Mutating an antibody against a STAS domain-containing protein

The target is a STAS domain-containing protein from Promicromonosporaceae.

Target sequence: MTGAAPRPCERETGMRQRGDVHVEQGGALWVMEGEIDNAVRERREAQLRDAAAGRRITVDLTRVTFMDSGGLRLLYHAAEHSPEPPVLRGVPHHVAERLDVAGATTMFVVVPRESSQG

Starting antibody Fv, numbered sequentially along each chain: VH: EVQLVESGGGVVQPGRSLRLSCAASGFTYNIYHDHWVRQAPGKGLEWVAVILFFTGDEYYADSVKGRFTISRDNSKSTLYLQMNNLRAEDTAVYYCARQPRRLANQPEPSSNYLHYWGQGTLVTVSS VL: QSVLTQPPSVSAAPGQKVTISCSGSSSEFDKYYLSWYQQLPGTAPKLLIYDNNKRPSGIPDRFSGSKSGTSATLGITGLQTGDEADYYCGTYDHGANQFVFGGGTKLTVL

The predicted pose of the binder on its target:
């Protein structure tokens, strides 16, 4: 019996999830999921920096459950190496707040997550 | 009024070190990539280094890699260039310059220019 | 190393028009926004044109810029003796995160 949750938002809001970033569309789409922390940054930073260089970037944050300063640094690579403001989709409230505190929000086109996590 | 002021230039012998400073004042918005640009006597402008605002990533011209280090102290609004193992060909006027950041909500979406410049500080490397 | 090529000098009489070219050999030149800098004798460079054709506040409209294909042009009309300076084109290469200048053009007003 798998026990895999058919309702991932409830189970994932109560559970830590190993994070990763999947790069799609030739580097232009970054799909982030789980806990985006310094371990993810260490694994993906060089790849994502190179992917952002000279390319318009969209980051899908819909499945992100946690992001700390290591995760924010990956978003900063999109903003600072891309020729245009990156689009952030499905942004969780806590990520939006961290961007505001850092003074970085205006470097992105932010599309917030639906407000149920608010 | 916004202002960039370089200091720390002087005459040094080859192989020695020198640290340049660039003090920024009057800026109400401080998100910039900060650059050093140099100009040897009678020559054109040569880009030297940049430090990116959020990532802090540093990029260098090939001619200075491994010898020069760019850094920034945001609490003092000061940009630095540490120059080690100086050579005669490093003799130049050194300028700091600020590149505006591309912002999603600004009417100027491009950031491919050096908007503000300091007056320059002269470094002479001679024996 | 410069990837932007400018003529080393141009000249024209007061009141006339002059153009200064800036060409790139890279296929990525079309993606770049060009800027132009004026350096009067003994002074720091000053931004003259940004985003190919836009003027910052305080720059008179007799200075103009354009970019097409692999070439960009700075135009100066109504030349004045005070326009005698070195002119540089430049751009930021987002792929390499480096700024690049042209070799510069000395304008002489005769």

All structures and outcomes described here are computed predictions, not experimental measurements.

1. When heavy Leu52Arg + Phe53Asn is introduced into the starting design, predicted binding is greatly weakened. Heavy Leu52 rests against target Glu80 and His81; arginine hydrogen-bonds to the Glu80 backbone but loses His81. Heavy Asn53 only grazes Glu80, without the backbone hydrogen bond that phenylalanine makes. Either mutation could be responsible, and the starting sequence remains the working design.

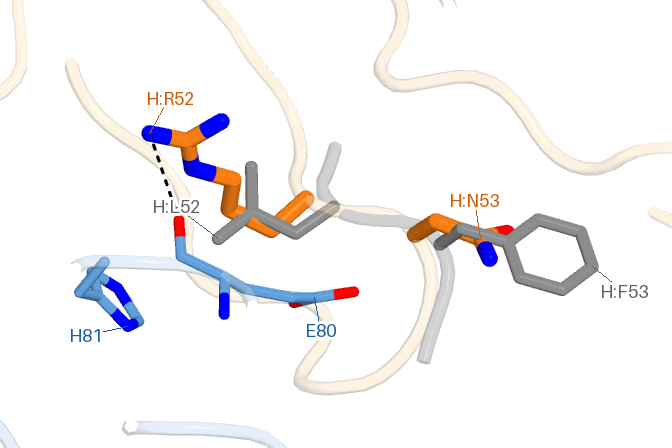
Heavy Leu52Arg + Phe53Asn is shown with old side chains in gray, new ones in orange, and target Glu80 and His81 in blue. These views use one predicted model apiece and draw its polar contacts as dashes; the text follows the consensus of the predictions, so the two can differ.

2. With light His94Met, predicted binding goes down. Histidine and methionine both lie against target Pro83, so the contacts do not explain the decline. A flat ring may suit the proline better than a flexible chain does. The working design keeps histidine.

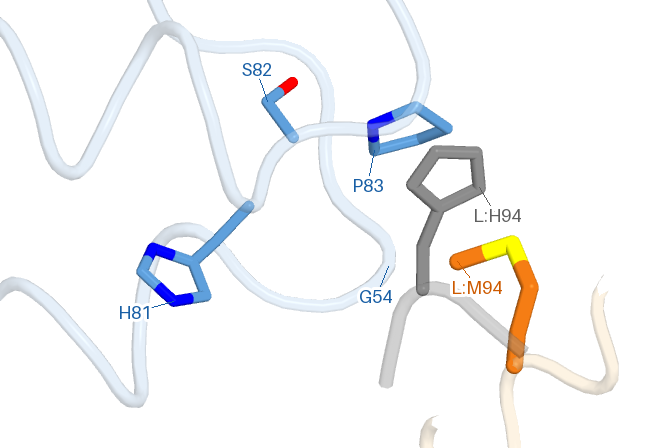
Light His94Met is shown with target Gly54, His81, Ser82 and Pro83.

3. In silico, the heavy His33Lys + Phe54Tyr candidate's affinity is on par with the working design's. Heavy Lys33 exchanges histidine's packing against target Glu80 for a hydrogen bond to that residue's backbone. Heavy Tyr54 preserves most of phenylalanine's contacts and hydrogen-bonds to the backbone of target Gly103. The mutations may each be neutral or may offset one another, and neither is kept.

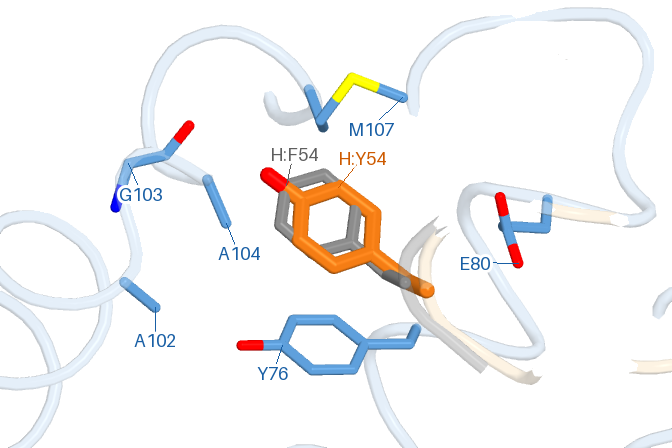
Heavy Phe54Tyr is shown among target Tyr76, Glu80, Gly103, Ala104 and Met107.

4. The heavy Tyr32Phe + Phe54Leu candidate's affinity is estimated to be lower than the working design's. Heavy position 32 has no stable contact with either side chain. Heavy Leu54 still meets target Tyr76, Glu80 and Met107, but no longer reaches Gly103 or Ala104. Leucine probably fills this space less fully than an aromatic ring, though its effect is not isolated. The pair is dropped.

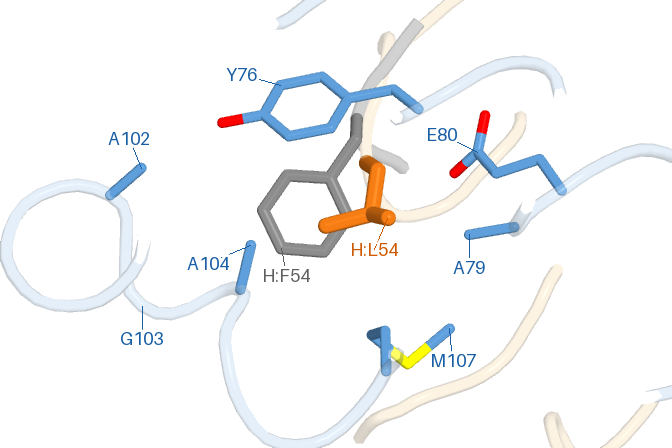
Heavy Phe54Leu is shown among target Tyr76, Glu80, Gly103, Ala104 and Met107.

5. When light His94Leu is introduced into the working design, modelled binding is weakened. Leucine keeps the contact with target Pro83. Nearby, target His81 gains a hydrogen bond from light Asn97 but loses its contacts with heavy Leu52 and Tyr59. As with methionine, hydrophobicity alone seems a poor substitute for the ring, and histidine stays.

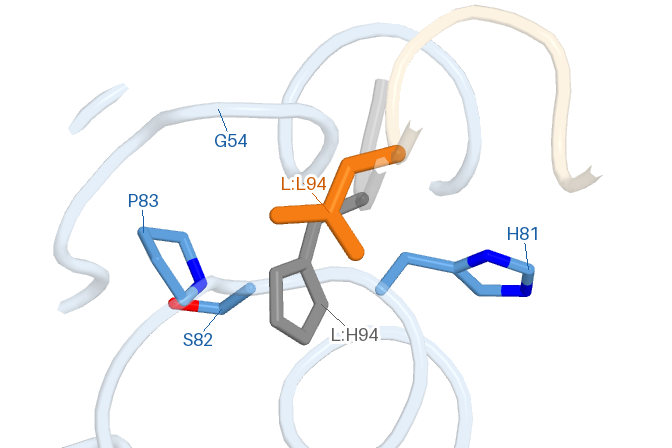
Light His94Leu is shown with target Gly54, His81, Ser82 and Pro83.

6. With heavy Leu52Phe, predicted binding goes up. This CDR-H2 residue lies against target Glu80 and His81 both before and after, while heavy Arg101 loses its packing against Glu80. No new partner explains the gain, but a broad aromatic face may fit the same surface more closely, particularly the histidine ring. Heavy Phe52 joins the working design.

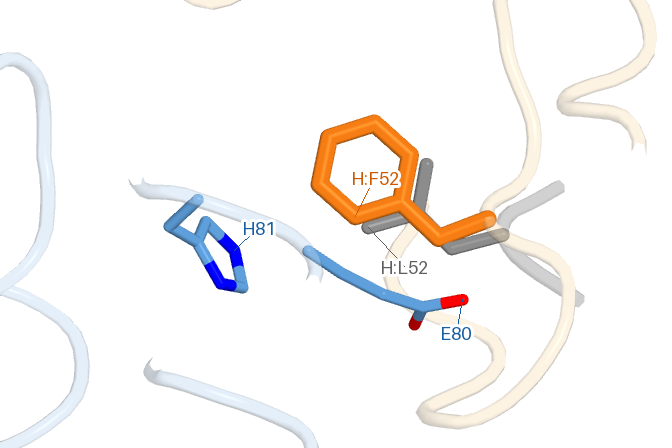
Heavy Leu52Phe is shown beside target Glu80 and His81.

7. In silico, the heavy Tyr29Leu + Tyr59Phe candidate's affinity declines relative to the working design. Heavy Leu29 gives up a marginal contact with target Thr106. Heavy Phe59 still leans on target His81 but, lacking the hydroxyl, no longer hydrogen-bonds to it. Either loss might matter, as might a change in how CDR-H1 is supported. Neither mutation is carried forward.

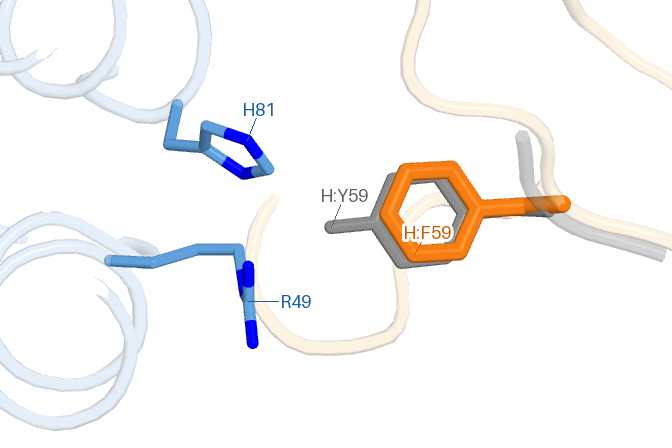
Heavy Tyr59Phe is shown with target Arg49 and His81.

8. The affinity of the heavy Arg102Lys + light His94Tyr candidate is estimated to be higher than the working design's. Heavy Lys102 preserves arginine's salt bridge to target Glu84 and its contact with Pro85. Where light His94 meets only target Pro83, tyrosine also spreads over Ala53, Gly54, His81 and Ser82. The larger ring is a plausible source of the gain, consistent with the methionine and leucine results, but lysine may contribute too. Both enter the working design.

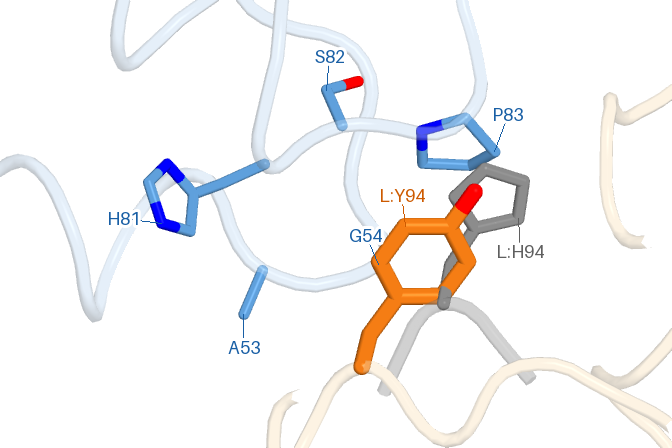
Light His94Tyr is shown with target Ala53, Gly54, His81, Ser82 and Pro83.

9. When light Gly95Thr is introduced, predicted binding is left essentially unchanged. Neither residue makes lasting contact with the target from this CDR-L3 position, which probably explains why the added side chain matters so little. The working design retains glycine.

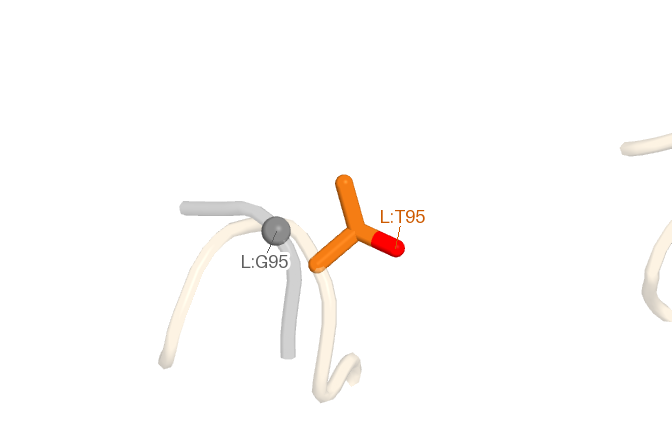
Light Gly95Thr is shown with no target residue near enough to draw.

10. With heavy Ile31Asn + Phe54Leu, computed binding falls sharply. Heavy Ile31, in CDR-H1, sits against target Met107, whereas asparagine finds no stable partner. Heavy Leu54 again falls short of target Gly103 and Ala104. Both mutations remove nonpolar contact from the same patch, so this candidate alone cannot separate their effects. It is set aside.

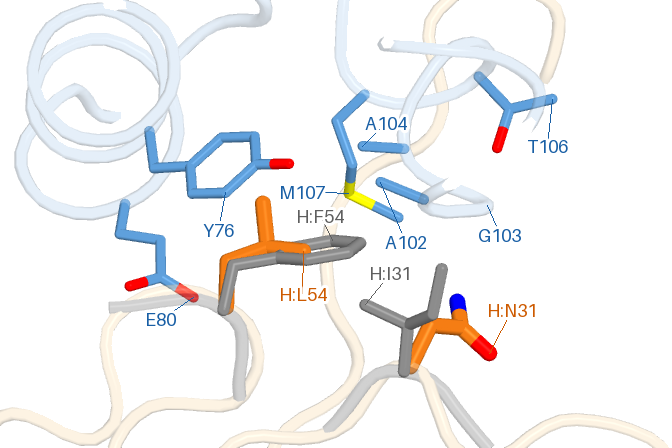
Heavy Ile31Asn + Phe54Leu is shown with target Tyr76, Glu80, Gly103, Ala104 and Met107.

11. In silico, the affinity of the candidate carrying only heavy Ile31Asn declines steeply relative to the working design. The contact with target Met107 disappears, as do the hydrogen bonds from heavy His33 to target Glu80 and from heavy Arg101 to the target Ser82 backbone. This mutation is thus enough for a large predicted loss, probably because a polar amide cannot replace isoleucine's hydrophobic fit against methionine. Isoleucine stays.

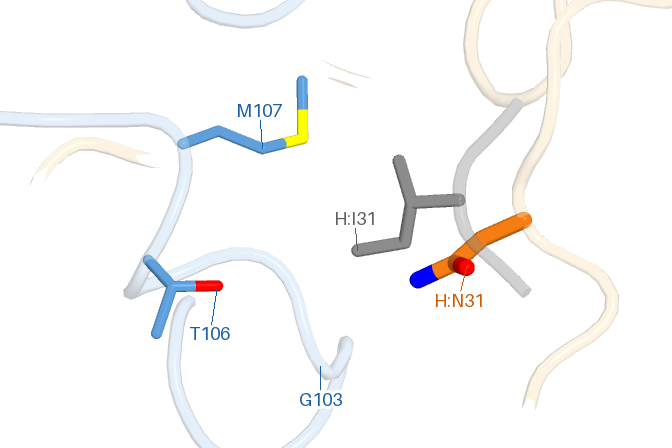
Heavy Ile31Asn is shown with target Gly103, Thr106 and Met107.

12. The heavy Asp57Glu + light Asn97Ser candidate's affinity is estimated to exceed the working design's. Heavy Asp57 forms a salt bridge with target Arg73 and a hydrogen bond with His81. The longer glutamate gives up the bridge, but lies against target His77 and His81 and hydrogen-bonds to both. Light Ser97 turns a glancing contact with His81 into a hydrogen bond, while heavy Tyr59 loses its own bond there. A better polar fit around the histidines may explain the gain, though neither mutation is tested alone. Both are kept.

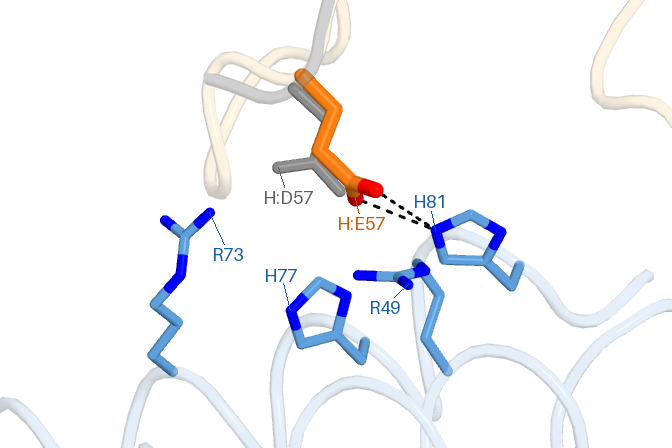
Heavy Asp57Glu is shown with target Arg49, Arg73, His77 and His81.

13. When heavy Ile31Ser + Asn112Val is introduced into the working design, binding is predicted to be much weaker. Heavy Ser31 loses target Met107, and heavy Val112 loses a faint contact with target Pro83. The hydrogen bonds from heavy His33 and Phe53 to target Glu80 also vanish. The resemblance to heavy Ile31Asn suggests that losing isoleucine is the main cost, although valine may add to it. The pair is discarded.

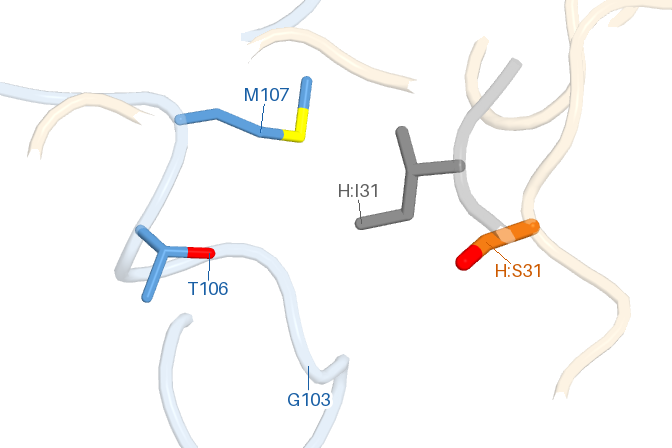
Heavy Ile31Ser is shown with target Gly103, Thr106 and Met107.

14. With heavy Phe54Tyr + Arg101Met, expected binding goes down. Heavy Tyr54 adds hydrogen bonds to the backbone of target Gly103 and Ala104. In CDR-H3, heavy Met101 touches target Ala79, Glu80 and Met107 but lacks arginine's hydrogen bond to the Glu80 backbone. Target Glu80 also loses its bond with heavy His33 and now has the like charge of heavy Glu57 nearby. Since tyrosine appears tolerated in candidate 3, removing arginine is the likelier cause, though this is unproven. The working design is unchanged.

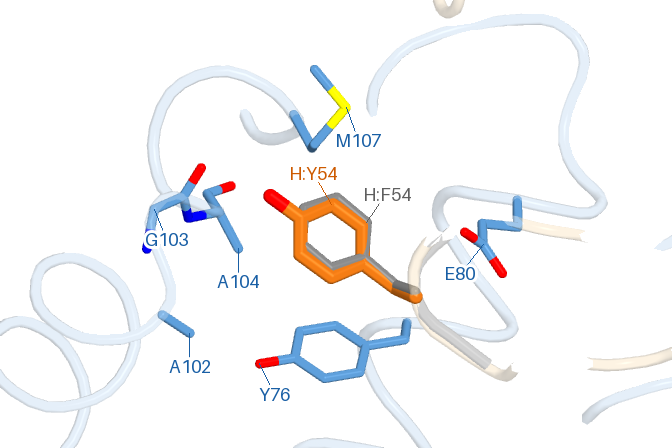
Heavy Phe54Tyr is shown with target Tyr76, Glu80, Gly103, Ala104 and Met107.

The best design overall is candidate 12, which carries heavy Leu52Phe + Asp57Glu + Arg102Lys and light His94Tyr + Asn97Ser. It is predicted to bind far better than the starting design, and its interface is modelled with confidence.

Final sequence: VH: EVQLVESGGGVVQPGRSLRLSCAASGFTYNIYHDHWVRQAPGKGLEWVAVIFFFTGEEYYADSVKGRFTISRDNSKSTLYLQMNNLRAEDTAVYYCARQPRKLANQPEPSSNYLHYWGQGTLVTVSS VL: QSVLTQPPSVSAAPGQKVTISCSGSSSEFDKYYLSWYQQLPGTAPKLLIYDNNKRPSGIPDRFSGSKSGTSATLGITGLQTGDEADYYCGTYDYGASQFVFGGGTKLTVL

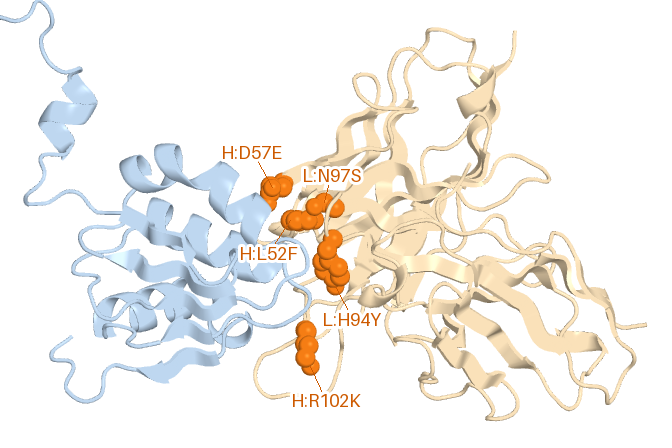
The final complex is shown with the target in pale blue, the antibody in pale orange, and side chains that differ from the start as orange spheres.

Against this target, the predictions favor a binder that surrounds target Glu80 and His81 with aromatic surfaces and hydrogen-bond partners. Phenylalanine is preferred to leucine at heavy 52, while heavy His33, Thr55 and Arg101 and the backbones of heavy Phe53 and Phe54 hydrogen-bond to Glu80. Glutamate at heavy 57 and serine at light 97 are favored as a pair, together engaging target His77 and His81.

Around target Met107, the predictions favor hydrophobic isoleucine at heavy 31 and, less certainly, an aromatic ring at heavy 54 that reaches target Gly103 and Ala104. Along the target loop from Ser82 to Pro85, they favor tyrosine at light 94 together with lysine at heavy 102.

They argue against small polar residues at heavy 31 and against methionine or leucine at light 94. Paired mutations also cast doubt on heavy Leu52Arg + Phe53Asn, heavy Tyr29Leu + Tyr59Phe, leucine at heavy 54 and methionine at heavy 101. A new hydrogen bond does not by itself promise better predicted binding, so it should be weighed against the contacts lost around it.